# Designing a minibinder for a gastropod LRR protein

The target is a disease resistance R13L4/SHOC-2-like LRR domain-containing protein from Gastropoda.

Target sequence: MAGKEVAEVVNRCDDAKETHNLDLSGCNLTQIPEAVFLLMRSTTLLTCNLSQNLMKRIPSKLPSKFSSLKELNLATNHLSNLPEELRHLEDLTRLDISHNHFKELPQVVFRIDSLKILSAEENEIVEVDIQRLRALPSISEVNLQGNPLASETHSQLVELKDITVLLTPQDPVLDAVD

Starting binder: MNEFAEELFELSEGLSEEDRQNFREVFPKLAREARREIEEEKDKGKNREEIKEIREEFFDVMKEFIEQMLAAQKQ

Backbone model:
């Protein structure tokens, strides 16, 4: 991590002390520097933006260190899984995992009881467990646009009435090839 | 604390002028946070050994930043 990137991360942490919103987007992060957890140790964070980085993993200590998060933005990274510890974010209402490499919705998503809005567009998701999705007590909106959903899964999601599901329309001509 | 600052200053001598300026911007902010944290932990009744560990944690973070910047310069 170059010195300019180090200074930017520290400055964004310093800004978050007043706003309670940590914006580490676009910082070329492959991992969250330990300094971030140290600098934010006495600050209650309400939002955390880690979008547009190079991360393949989210550290399992993030939920215990940022336990009051209401929003977590992980968009545009290289993620394919999430730590089970995210279930401990009891106040989390918005989670963005769009533009990653998820092949399914991470299992922990179904354990975040406070979750209202899930953005999962532009991943590699083929199937969704609809019964588990409907069992989430607070869920109201799910964005699954830009995923290669199986035709049966897509049809079942279109028929949902209790959850707003955003979907890319399927093209019958392309599906008819095989 | 002065010994840690001198070691960090010595390590920073290998940085480019731009990275030394970036470090000079960052270091006072990290040092101020370290002092604030130490004062809070003392108020909670932490002993001298616990306070020393907090100081070492901040030093290690600062040292890691300098080392990362030095490694980036060699690439």
């Amino acid at each position: 991590m170059a010195g300019k990137e180090v200074a930017e991360v520290v400055n964004r942490c310093d800004d978050a002390k007043e706003t309670h919103n940590l914006d580490l987007s676009g910082c070329n992060l492959t991992q969250i520097p330990e300094a971030v957890f140290l600098l934010m140790r006495s600050t209650t964070l309400l939002t955390c933006n880690l979008s547009q980085n190079l991360m393949k993993r989210i550290p399992s200590k993030l939920p215990s260190k940022f336990s009051s998060l209401k929003e977590l933005n992980l968009a545009t990274n290289h993620l394919s899984n999430l730590p089970e510890e995210l279930r401990h974010l009891e106040d989390l209402t918005r989670l963005d995992i769009s533009h990653n490499h998820f092949k399914e919705l991470p299992q922990v998503v179904f354990r975040i009881d406070s979750l209202k809005i899930l953005s999962a567009e532009e991943n590699e998701i083929v199937e969704v467990d609809i019964q588990r999705l409907r069992a989430l007590p607070s869920i109201s909106e799910v964005n699954l646009q830009g995923n290669p959903l199986a035709s049966e899964t897509h049809s079942q999601l279109v028929e949902l009435k209790d959850i707003t599901v955003l979907l890319t329309p399927q093209d019958p001509v392309l599906d008819a090839v095989d | 604390m002065n010994e840690f600052a001198e070691e960090l200053f010595e390590l920073s001598e290998g940085l480019s002028e731009e990275d030394r300026q970036n470090f000079r911007e960052v270091f006072p902010k990290l040092a101020r946070e370290a002092r604030r944290e130490i004062e809070e932990e003392k108020d909670k009744g932490k002993n001298r050994e616990e306070i020393k560990e907090i100081r070492e944690e901040f030093f290690d973070v600062m040292k890691e930043f300098i080392e990362q910047m030095l490694a980036a310069q060699k690439q």

Every structure and binding effect here is a model's informed guess, computed rather than measured.

## Helix 2 and the ends of the binder

The first mutant is N22Y+A72T. Binder N22 rests against target G3, while A72 has no stable partner. The mutant is predicted to associate far more readily than the starting binder and becomes the parent sequence. Y22 covers target G3, K4 and A7, and T72 lies against target M1 and A2, hydrogen bonding to the M1 backbone. Glycine and alanine leave room for a broad ring, but either replacement could supply the gain.

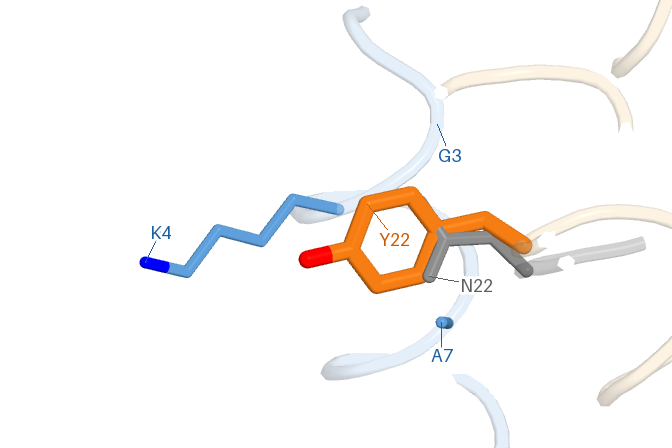
N22Y beside target G3, K4 and A7, with the old side chain gray, the new one orange and target residues blue. The close-ups each come from a single predicted structure, whose polar contacts are dashed; some don't hold up in repeat predictions, and the text doesn't count them.

In E25D+K29M, both original residues hydrogen bond to target N11, and K29 also touches target V10. Predicted engagement wanes, so the parent stays. D25 loses steady contact, and M29 meets target V10 and D14. Losing both bonds to N11 may be the cost, though the replacements cannot be judged separately.

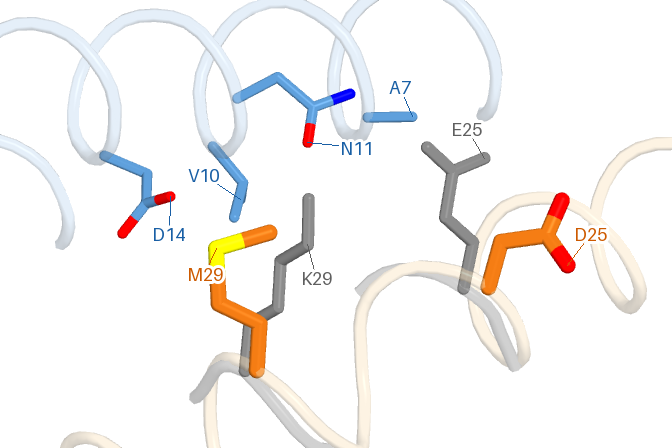
K29M and E25D with target A7, V10, N11 and D14.

M69I changes a helix 3 methionine lying against target A2 and G3. This mutant is expected to bind worse. I69 keeps target G3 but trades A2 for V6. A side chain that branches next to the backbone probably fits here less well than flexible methionine.

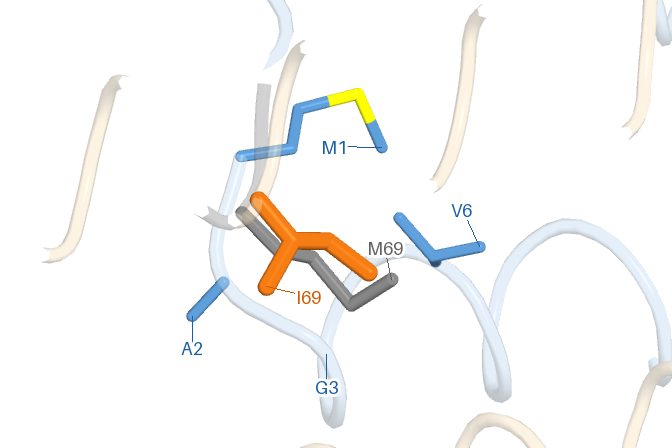
M69I with target M1, A2, G3 and V6.

E13K reverses a helix 1 charge that has no lasting target contact. Predicted binding is essentially untouched, and the parent is kept. K13 finds no partner either, which likely explains the indifference.

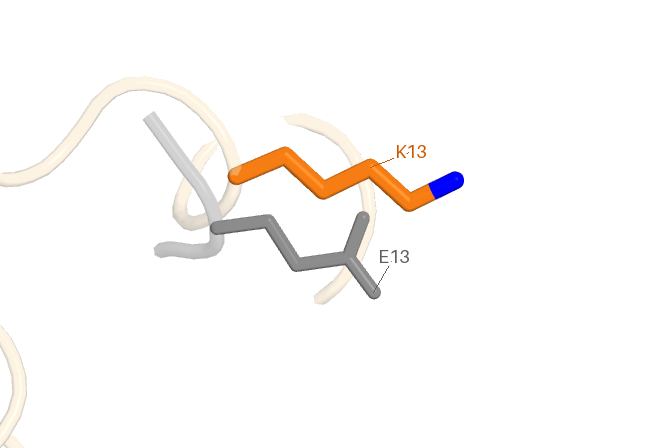
E13K, with no target residue close enough to draw.

## Around target V10, A35 and L38

L30A+E57L alters both contacting helices. Binder L30 nestles against target V10 and L39, while E57 touches target L38 and forms a salt bridge with R41. In the model, the mutant binds far less avidly. No reliable bound arrangement emerges, so new contacts cannot be read. Removing hydrophobic bulk, a charge pair or both could be responsible.

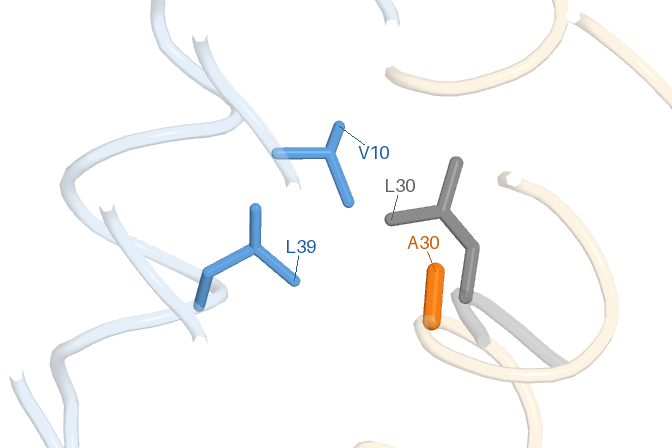
L30A with target V10 and L39.

V61Y enlarges a valine seated against target A35 and L38. The mutant is predicted to associate much less readily than the parent. Y61 touches target E34 and L38 instead, and the binder's E57 salt bridge to target R41 disappears, although others form. The ring is probably too large for the valine's spot and shifts the helices.

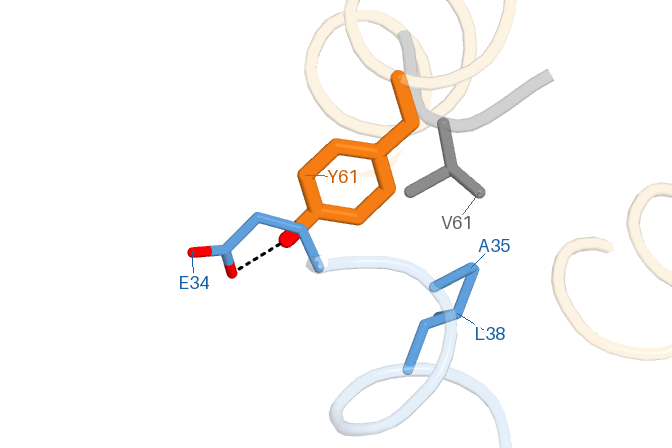
V61Y with target E34, A35 and L38.

Next comes V61T+E64M+F65M. Binder V61 contacts target A35 and L38, E64 grazes target E34, and F65 spans target V6, V10, P33 and A35. Modelled engagement falls sharply. T61 and M64 keep their predecessors' neighbors, but M65 reaches only target V6. Thinner packing at 65 and a hydroxyl in the greasy site at 61 are both plausible causes.

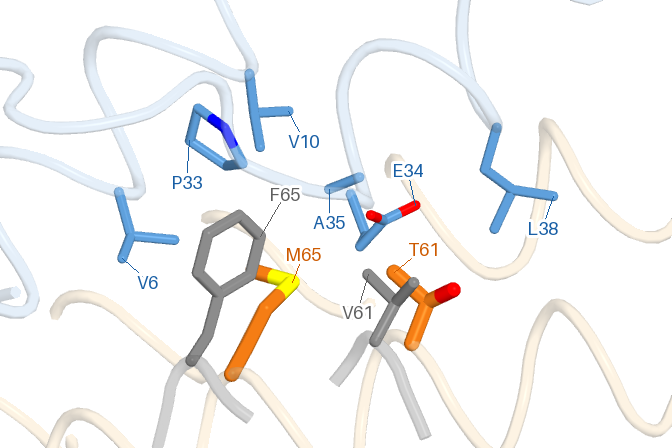
F65M and V61T with target V6, V10, P33, E34, A35 and L38.

F65Y adds only a hydroxyl to that ring among target V6, V10, P33 and A35. The mutant is computed to bind far worse, leaving the parent in place. Y65 keeps those neighbors except V10 and shows no hydrogen bond to the target. The likely problem is a polar group crowded into a nonpolar site with nothing to repay its lost water.

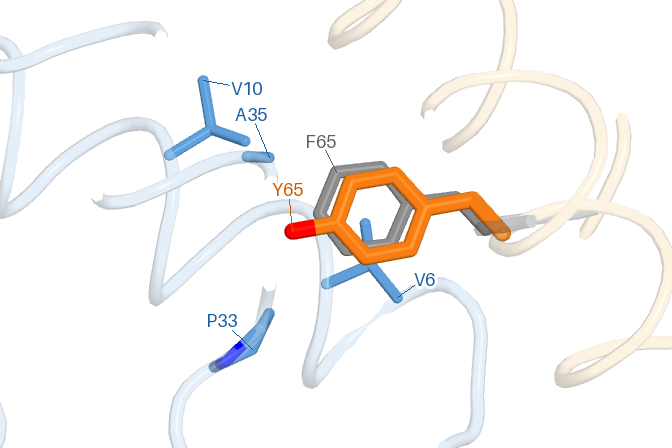
F65Y with target V6, V10, P33 and A35.

## The target's N-terminal residues

M69V shortens the methionine beside target A2 and G3. Binding would probably be compromised, according to the model. V69 touches the same residues, while binder T72 slips off target A2. Valine branches at the same carbon as isoleucine, which strengthens the case for an unbranched side chain.

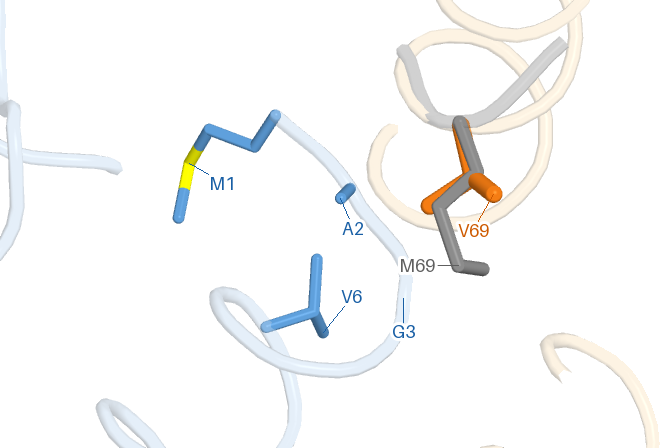
M69V with target M1, A2, G3 and V6.

D19N removes the charge from a residue that hydrogen bonds to the backbone of target G3. The mutant is expected to bind just about as before and is not adopted. N19 keeps the bond, so a neutral polar group seems sufficient. Binder T72 loses its bond to target M1 and its contact with A2 without evident penalty.

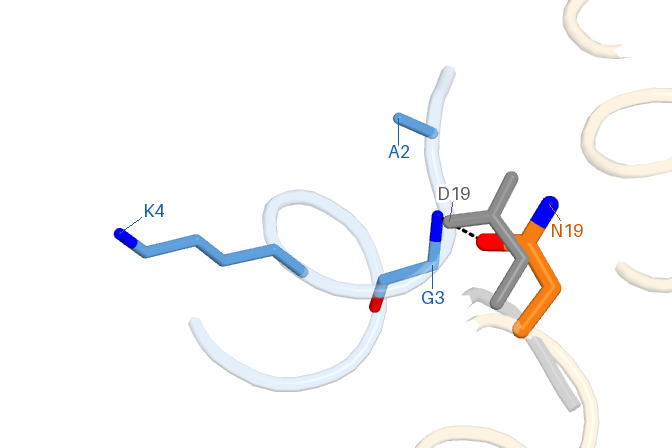
D19N with target A2, G3 and K4.

Y22W expands the ring covering target G3, K4 and A7. Association is predicted to be poorer than for the parent. W22 has the same neighbors, while binder L30 loses touch with target V10. The bulkier indole may nudge helix 2, but the contacts do not settle the cause.

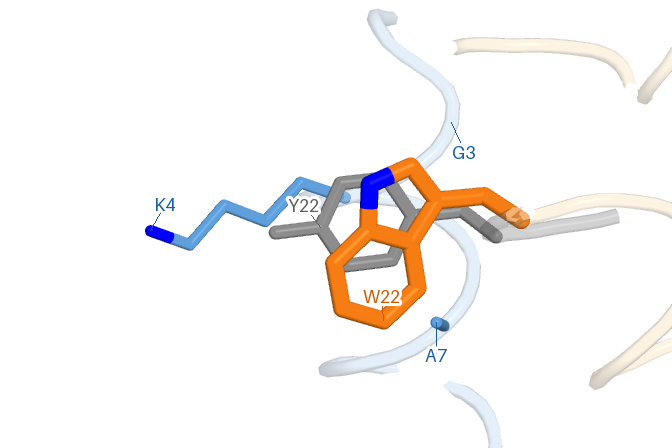
Y22W with target G3, K4 and A7.

## The middle of helices 2 and 3

F58Q puts a polar side chain where phenylalanine leans on target L38. Predicted engagement intensifies, and this becomes the parent sequence. Q58 has no steady target contact. Elsewhere, binder K29 and E40 form salt bridges with target D14 and R41 respectively, and binder E64 hydrogen bonds to target Q31. Other contacts vanish, including binder E25's bond to target N11. Any benefit seems indirect, perhaps a small resettling of the helices.

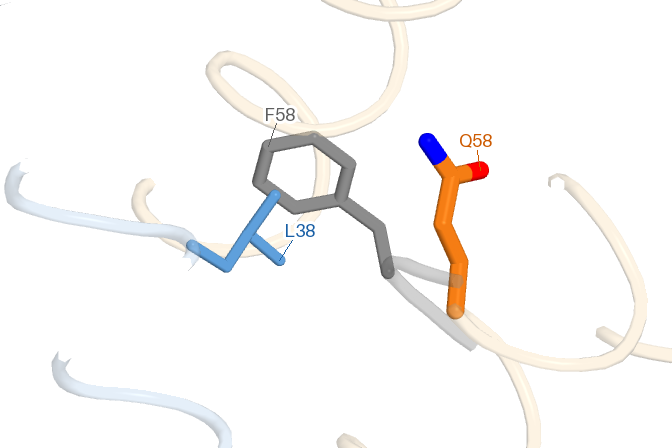
F58Q with target L38.

K29I+E33Y+Q58Y follows. Binder K29 touches target V10, hydrogen bonds to N11 and forms a salt bridge with D14. Binder E33 pairs with target K17 and touches L38 and L39, while Q58 is free. The mutant is predicted to bind better and takes over as parent.

I29 contacts only target V10. Y33 hydrogen bonds to target D14 and lies against D14, K17 and L39, while Y58 restores contact with target L38. Binder E25 also regains target N11. Tyrosine plausibly suits position 33 because its ring covers nonpolar atoms while its hydroxyl serves the aspartate, though no single replacement can claim the improvement.

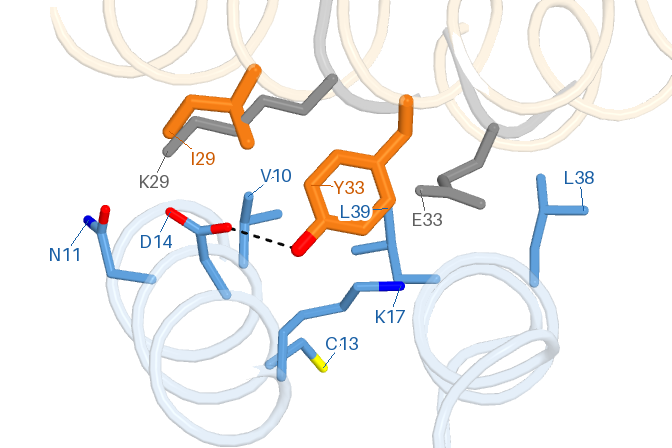
E33Y and K29I with target V10, N11, C13, D14, K17, L38 and L39.

F65L returns to the ring spanning target V6, V10, P33 and A35. Predicted binding is largely unaffected, and F65 stays. L65 contacts only target V6 and A35. Set beside F65Y, which had an earlier parent, this suggests that a suitably shaped nonpolar side chain matters more than aromaticity or reaching V10.

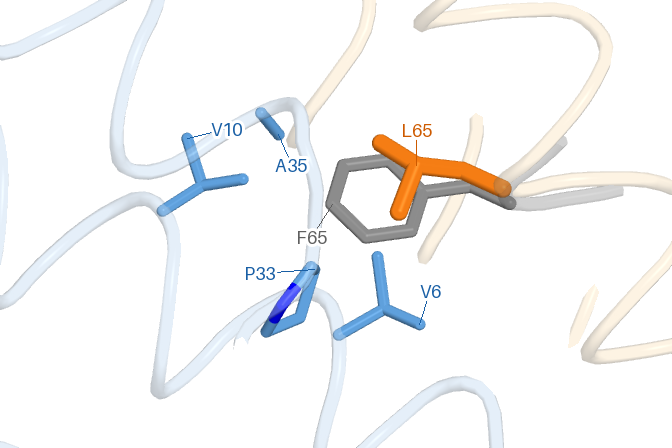
F65L with target V6, V10, P33 and A35.

## Outer positions and the target's first helix

N2G+K42R changes binder residues that have no regular target partners. The mutant is expected to bind as avidly as the parent, which is retained. Neither G2 nor R42 gains a contact, consistent with both lying outside the interface.

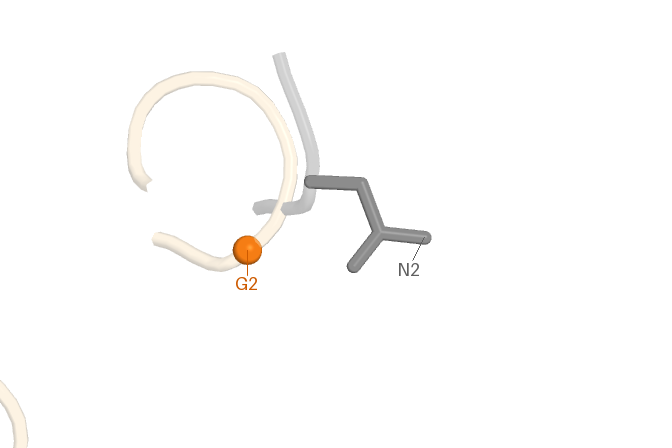
N2G, with no target residue near enough to show.

In V26A+R35F, binder V26 sits against target V6, A7 and V10, while R35 makes no steady contact. The mutant is predicted to associate about as readily as the parent and is not kept. A26 touches only target V10, and F35 remains unengaged. Binder I29, L30 and F65 pick up target D14, V10 and M1 respectively, which may offset the smaller side chain.

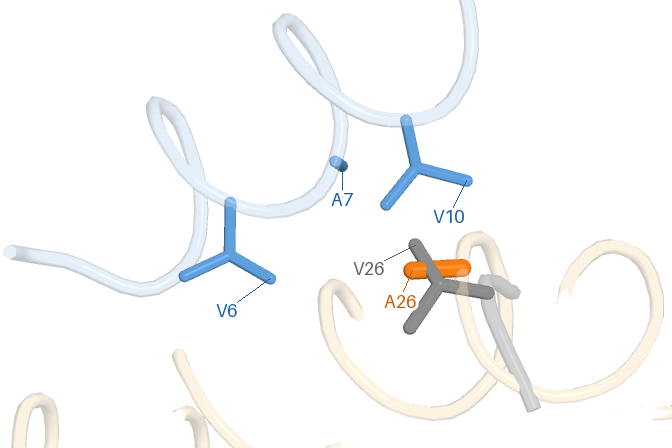
V26A with target V6, A7 and V10.

T72D replaces the threonine that touches target M1 and A2 and hydrogen bonds to the M1 backbone. Modelled engagement persists about unchanged, so T72 remains. D72 keeps the packing but loses the hydrogen bond, and binder M69's backbone bond to target M1 goes too. These bonds at the chain end appear to contribute little.

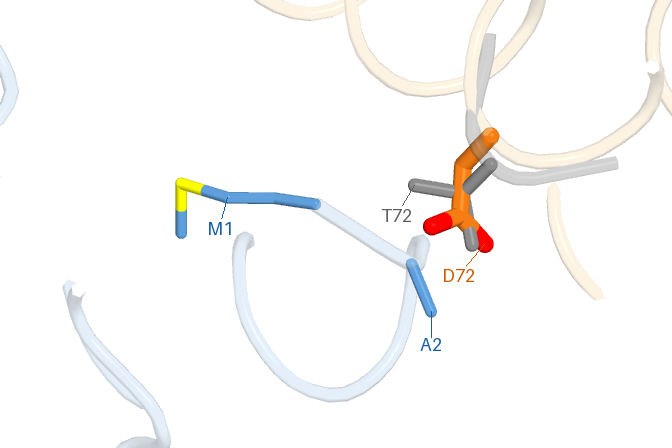
T72D with target M1 and A2.

## The whole interface

The best design carries N22Y+K29I+E33Y+F58Y+A72T relative to the start. It is predicted to bind far better than the starting binder, with a confidently modelled interface.

Final binder: MNEFAEELFELSEGLSEEDRQYFREVFPILARYARREIEEEKDKGKNREEIKEIREEYFDVMKEFIEQMLATQKQ

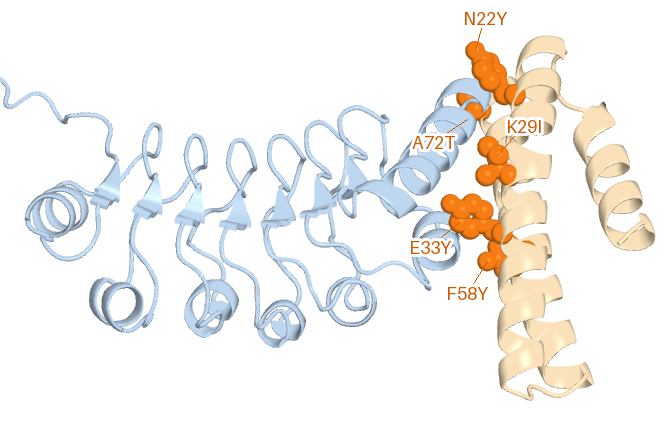
The final complex, with the target pale blue, the binder pale orange and side chains that differ from the start as orange spheres.

The predictions favor a nonpolar core on binder helices 2 and 3, facing target V6, V10, A35, L38 and L39. That means compact valine at binder position 61, phenylalanine or leucine at 65, and retaining L30 along with the E57 salt bridge to target R41, a pair changed only together. Tyrosine at 61 or 65 is strongly disfavored.

Over the target's N-terminus, the model prefers binder Y22 to tryptophan and M69 to isoleucine or valine. Aspartate or asparagine serves at 19, and threonine or aspartate at 72. Toward target V10, D14, K17 and L38, it favors binder I29, Y33 and Y58 as a set, with E25 bonded to target N11, although the F58Q result suggests that direct contact from position 58 is optional. Binder positions 2, 13, 26, 35 and 42 tolerate the replacements tried but show no predicted gain from them.